Client: The target is a DUF433 domain-containing protein from Apibacter: MNIKIKEEYISTIIGYNGSALPLGKRNNEELIILAEIAHNSNSEMLKNFFEEFPSIEEIKEFKAQDFIQKVKNVRSTKKKSQS

The starting antibody Fv, numbered sequentially along each chain, is: VH: DVQLQESGPSLVKPSQTLSLTCSVTGDSVSSDFWSWIRKFPGNRLEYMGYVNDRGRTFYNPSLKSRISITRDTSKNQYYLDLNSVTTEDTATYYCANQLFDYWGQGTLVTVSA VL: DIVLTQSPATLSVTPGNSVSLSCRASQSVSNFLHWYQQKSHESPRLLIKFATTRESGIPSRFSGSGSGTDFTLSINSVETEDFGMYFCQQILLDLSTFGGGTKLEIK

Consultant: All structures here are modeled, so every effect on binding is a prediction rather than a measurement.

Client: What does LC L92W do?

Consultant: It is predicted to impair binding. In CDR-L3, L92 rests against target S41 and hydrogen-bonds through its backbone to target S43. With tryptophan the complex cannot be modeled reliably, perhaps because the ring is too bulky.

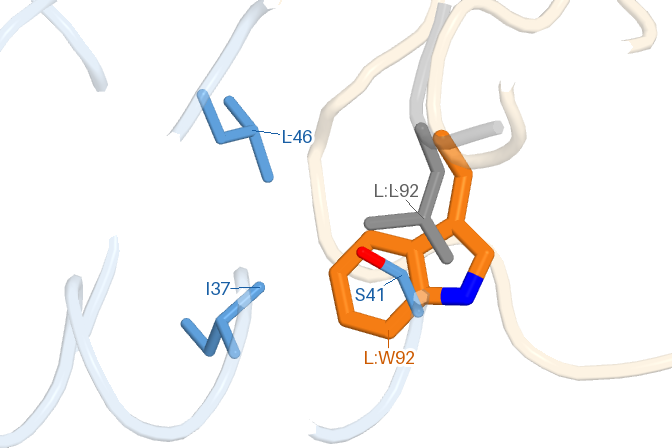
LC L92W near target I37, S41 and L46, with the old side chain gray, the new one orange and target residues blue. These views use one predicted model apiece and draw its polar contacts as dashes; the discussion ignores those that don't recur across predictions.

Client: What about HC S31K + LC N31E?

Consultant: This design ranks far higher and becomes the reference. In CDR-L1, N31 lies against target G15 and Y16; glutamate keeps the Y16 contact and hydrogen-bonds to the backbone of target N17 and G18. In CDR-H1, S31 only grazes target E8, and lysine finds no lasting partner. Elsewhere, HC D32, HC L99 and LC T53 gain contacts, while HC Y50 and Q98 lose some. A longer, charged side chain reaching the loop's backbone is a plausible cause, but neither mutation is tested alone.

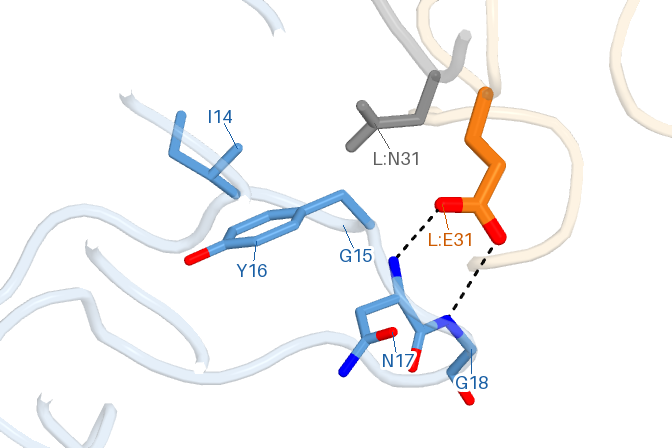
LC N31E beside target I14, G15, Y16, N17 and G18.

Client: And HC F33W + LC D94Y?

Consultant: The pair is predicted to be strongly deleterious. HC F33, in CDR-H1, sits against target E44, M45 and N48. LC D94, in CDR-L3, hydrogen-bonds to the backbone of target E44, where a helix begins. No dependable model emerges, and either larger ring could be responsible.

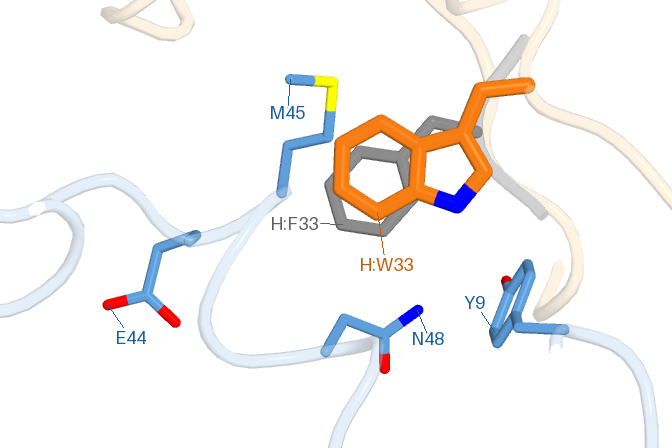
HC F33W with target Y9, E44, M45 and N48.

Client: How does HC L99V fare?

Consultant: It is predicted to bind much more weakly. The CDR-H3 leucine presses against target I14, whereas valine only brushes T12 and I14. HC D32 also loses its packing with target Y9. Valine seems too short for this hydrophobic contact, despite gains elsewhere around target M45.

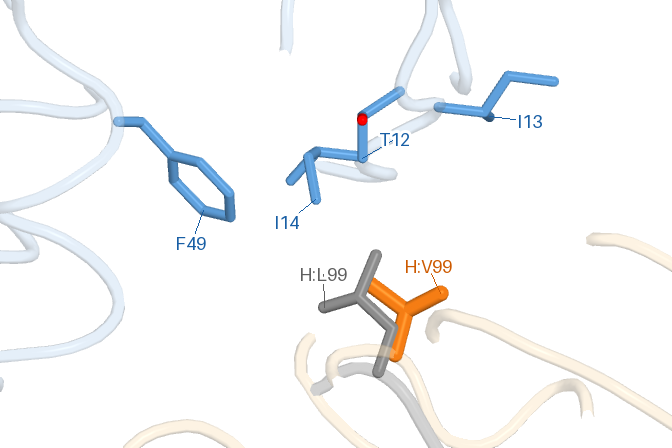
HC L99V near target T12, I13, I14 and F49.

Client: What happens with HC D53E + LC D94H?

Consultant: The design ranks far lower. HC D53, in CDR-H2, forms a salt bridge with target K6 while lying near the like-charged E8. Glutamate keeps the charge but lengthens the reach, and histidine removes the LC D94 carboxylate. The binding mode becomes uncertain, and the two effects cannot be separated.

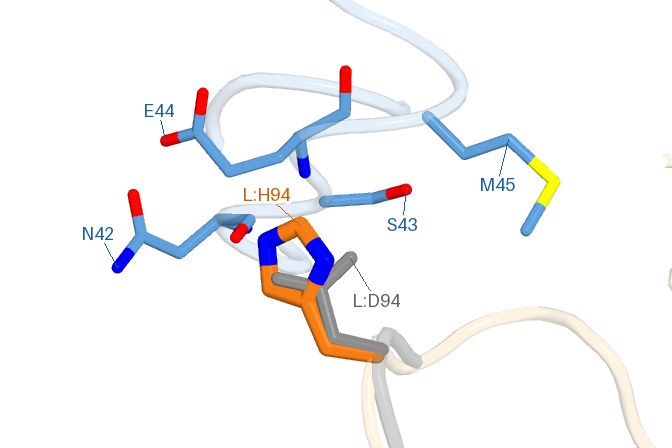
LC D94H, laid onto the earlier design's pose, with target N42, S43, E44 and M45.

Client: And HC Q98I + LC D94N?

Consultant: Together they are predicted to impair binding severely. HC Q98, in CDR-H3, hydrogen-bonds to target Y9 and contacts M45; isoleucine's side chain cannot make that bond. Asparagine preserves the size of LC D94 but drops its charge. Either could explain why no trustworthy complex results.

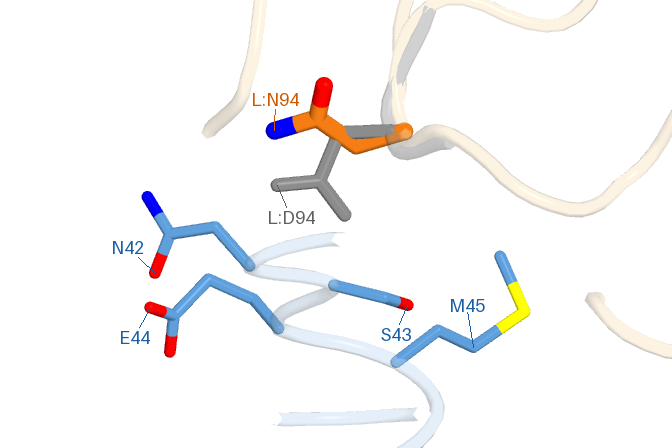
LC D94N, laid onto the earlier design's pose, with target N42, S43, E44 and M45.

Client: What about LC F32S + LC D94N?

Consultant: Much weaker binding is predicted, with no reliable placement on the target. LC F32, in CDR-L1, covers target I14, I37 and L46, a hydrophobic patch that small, polar serine would probably leave exposed. Still, the accompanying D94N prevents assigning the loss to serine.

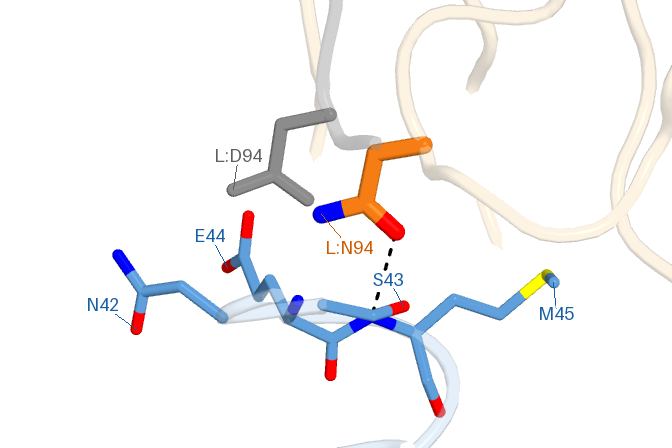
LC D94N beside target N42, S43, E44 and M45.

Client: How does LC L92E compare?

Consultant: It ranks far below the reference. Glutamate retains the target S41 contact and S43 backbone bond, even adding one to S41. However, HC D32, HC L99 and LC E31 lose contacts with target Y9, I14 and N17, while HC Y50 and Q98 regain earlier ones. Charge near target I37 and L46 may be costly, though the local contacts do not explain the drop.

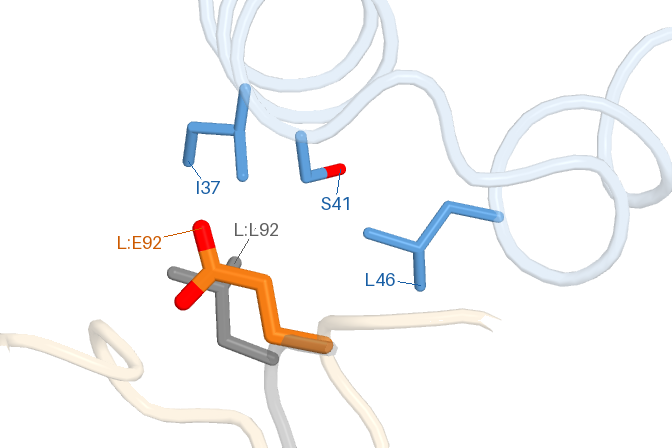
LC L92E with target I37, S41 and L46.

Client: What does LC D94K do?

Consultant: This mutation is predicted to be highly deleterious, and it leaves the pose unresolved. Although target E44 is acidic, aspartate's hydrogen bond is to its backbone. Exposed backbone NH groups at a helix's start generally favor a short, negative acceptor, which lysine cannot supply.

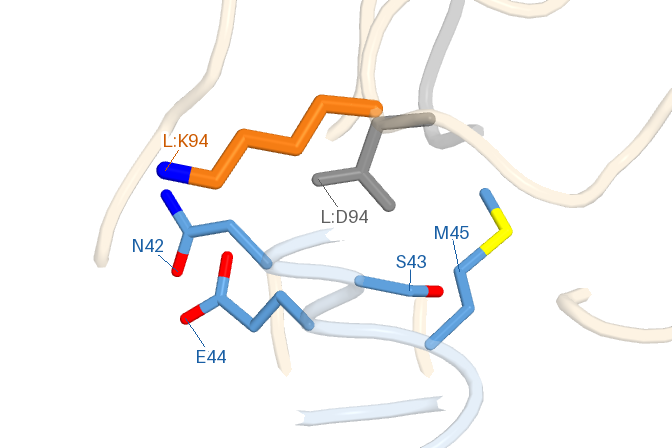
LC D94K near target N42, S43, E44 and M45.

Client: And HC L99V + LC L92H?

Consultant: This combination ranks much lower, without a credible modeled complex. It replaces the leucines touching target I14 and S41. Valine alone already carries a large predicted penalty, so histidine's share is unknown.

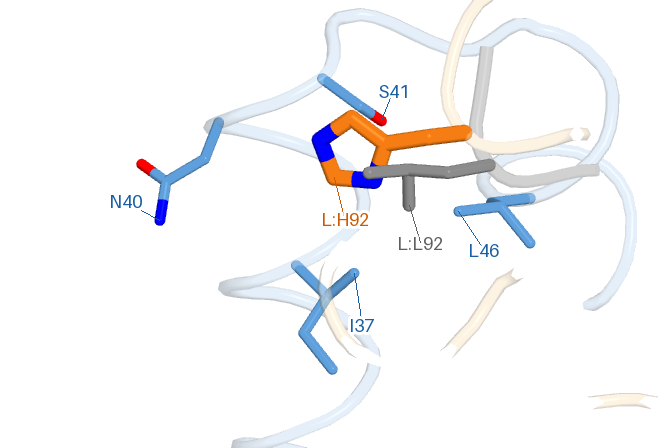
LC L92H beside target I37, N40, S41 and L46.

Client: What about LC L92N?

Consultant: It is predicted to bind far more weakly, and its position on the target is uncertain. Asparagine is close to leucine in size and could offer the same backbone bond to target S43. Taken with tryptophan and glutamate, this suggests the site needs both moderate size and nonpolar character.

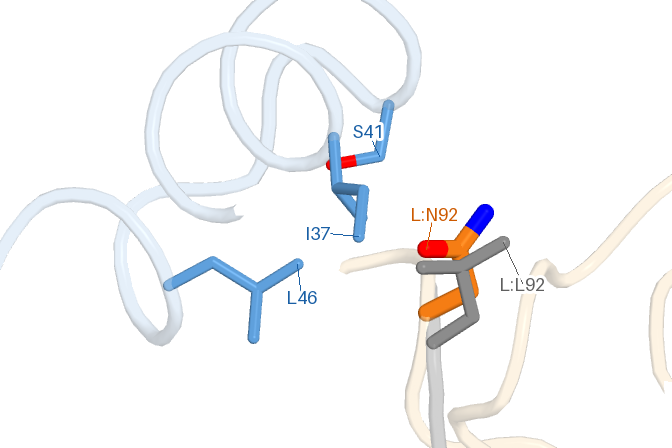
LC L92N with target I37, S41 and L46.

Client: How does HC F33L fare?

Consultant: It is predicted to impair binding sharply. Phenylalanine spans target E44, M45 and N48, but leucine reaches only M45. HC L99 also loses target I14, although HC Q98 and LC D94 gain contacts. The broad, flat ring probably covers this helix better.

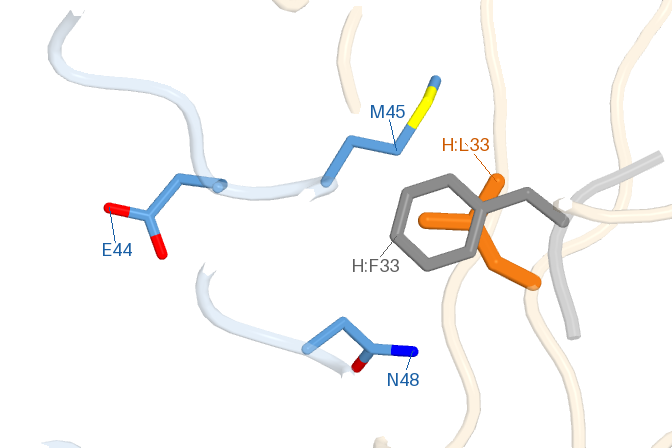
HC F33L against target E44, M45 and N48.

Client: And HC Y50F + LC F50I?

Consultant: The ranking falls steeply, and the model no longer places the antibody dependably. HC Y50, in CDR-H2, only skims target E44, while LC F50, in CDR-L2, lies against the strand at target I14 and G15. Losing that ring may matter more than losing the tyrosine hydroxyl, but neither change is isolated.

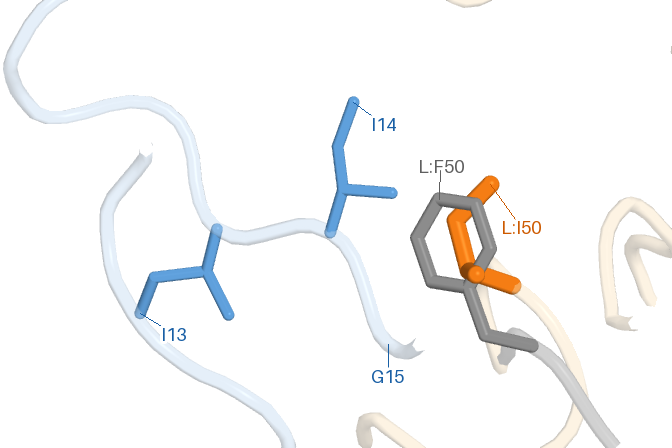
LC F50I near target I13, I14 and G15.

Client: What happens with HC D32G + HC Y50D?

Consultant: The pair is predicted to improve binding and becomes the reference. In CDR-H1, D32 contacts and hydrogen-bonds to target Y9; glycine only grazes Y9 and N48. At position 50, tyrosine's faint touch on target E44 gives way to no persistent contact. HC Q98 now packs against target Y9, possibly using the freed space, but the contacts do not clearly explain the gain or credit either mutation.

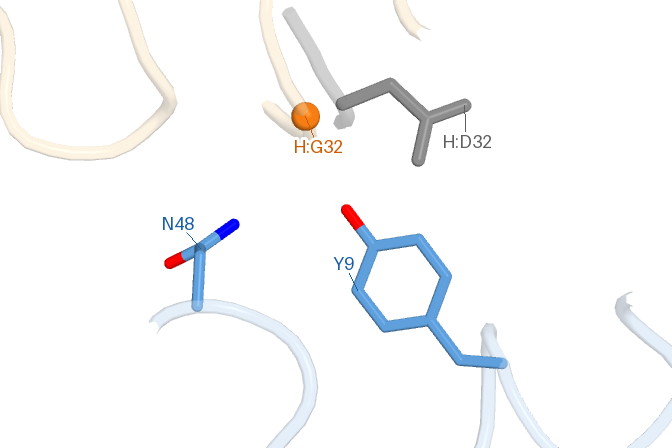
HC D32G beside target Y9 and N48.

Client: What about LC S30Y?

Consultant: It is predicted to bind more tightly and is carried forward. In CDR-L1, serine scarcely reaches target I37, whereas tyrosine settles against it. Covering more of that hydrophobic side chain likely outweighs the lost contact between LC T53 and target A20.

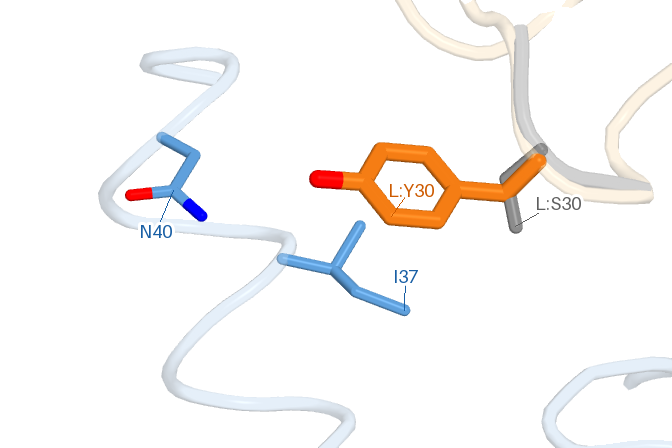
LC S30Y with target I37 and N40.

Client: Which design is best overall?

Consultant: That last one ranks far above the start and has a confidently modeled interface. It carries HC S31K + HC D32G + HC Y50D + LC S30Y + LC N31E: VH: DVQLQESGPSLVKPSQTLSLTCSVTGDSVSKGFWSWIRKFPGNRLEYMGDVNDRGRTFYNPSLKSRISITRDTSKNQYYLDLNSVTTEDTATYYCANQLFDYWGQGTLVTVSA VL: DIVLTQSPATLSVTPGNSVSLSCRASQSVYEFLHWYQQKSHESPRLLIKFATTRESGIPSRFSGSGSGTDFTLSINSVETEDFGMYFCQQILLDLSTFGGGTKLEIK

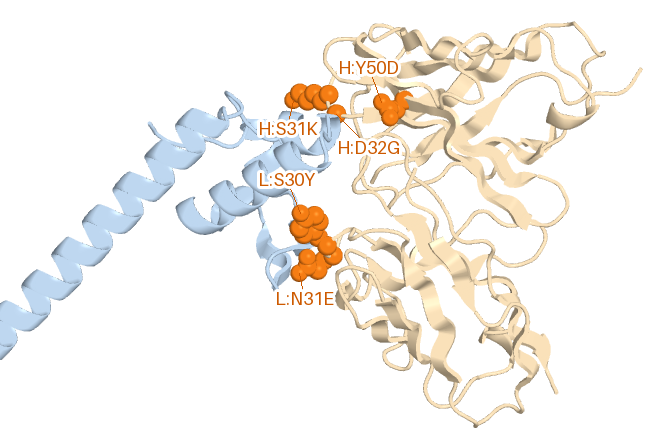
The final complex, with the target pale blue, the binder pale orange and side chains differing from the start as orange spheres.

Client: What does this target want from a binder?

Consultant: The predictions favor hydrophobic cover around target I14, I37 and L46, from aromatics at LC 30, 32 and 50 and leucine at HC 99. They also favor phenylalanine at HC 33 over the target's E44 to N48 helix, and leucine at LC 92 beside target S41.

Among polar contacts, they favor acidic residues facing target backbone: LC E31 at N17 and G18, and LC D94 at E44. HC Q98 and D53 pair with target Y9 and K6. Support for these, except D94, and for LC F32 and F50 comes from contacts and combined mutations.

The predictions argue against shrinking HC F33 or L99, making LC L92 bulky or polar, and reversing the charge of LC D94 simply because a target glutamate is nearby.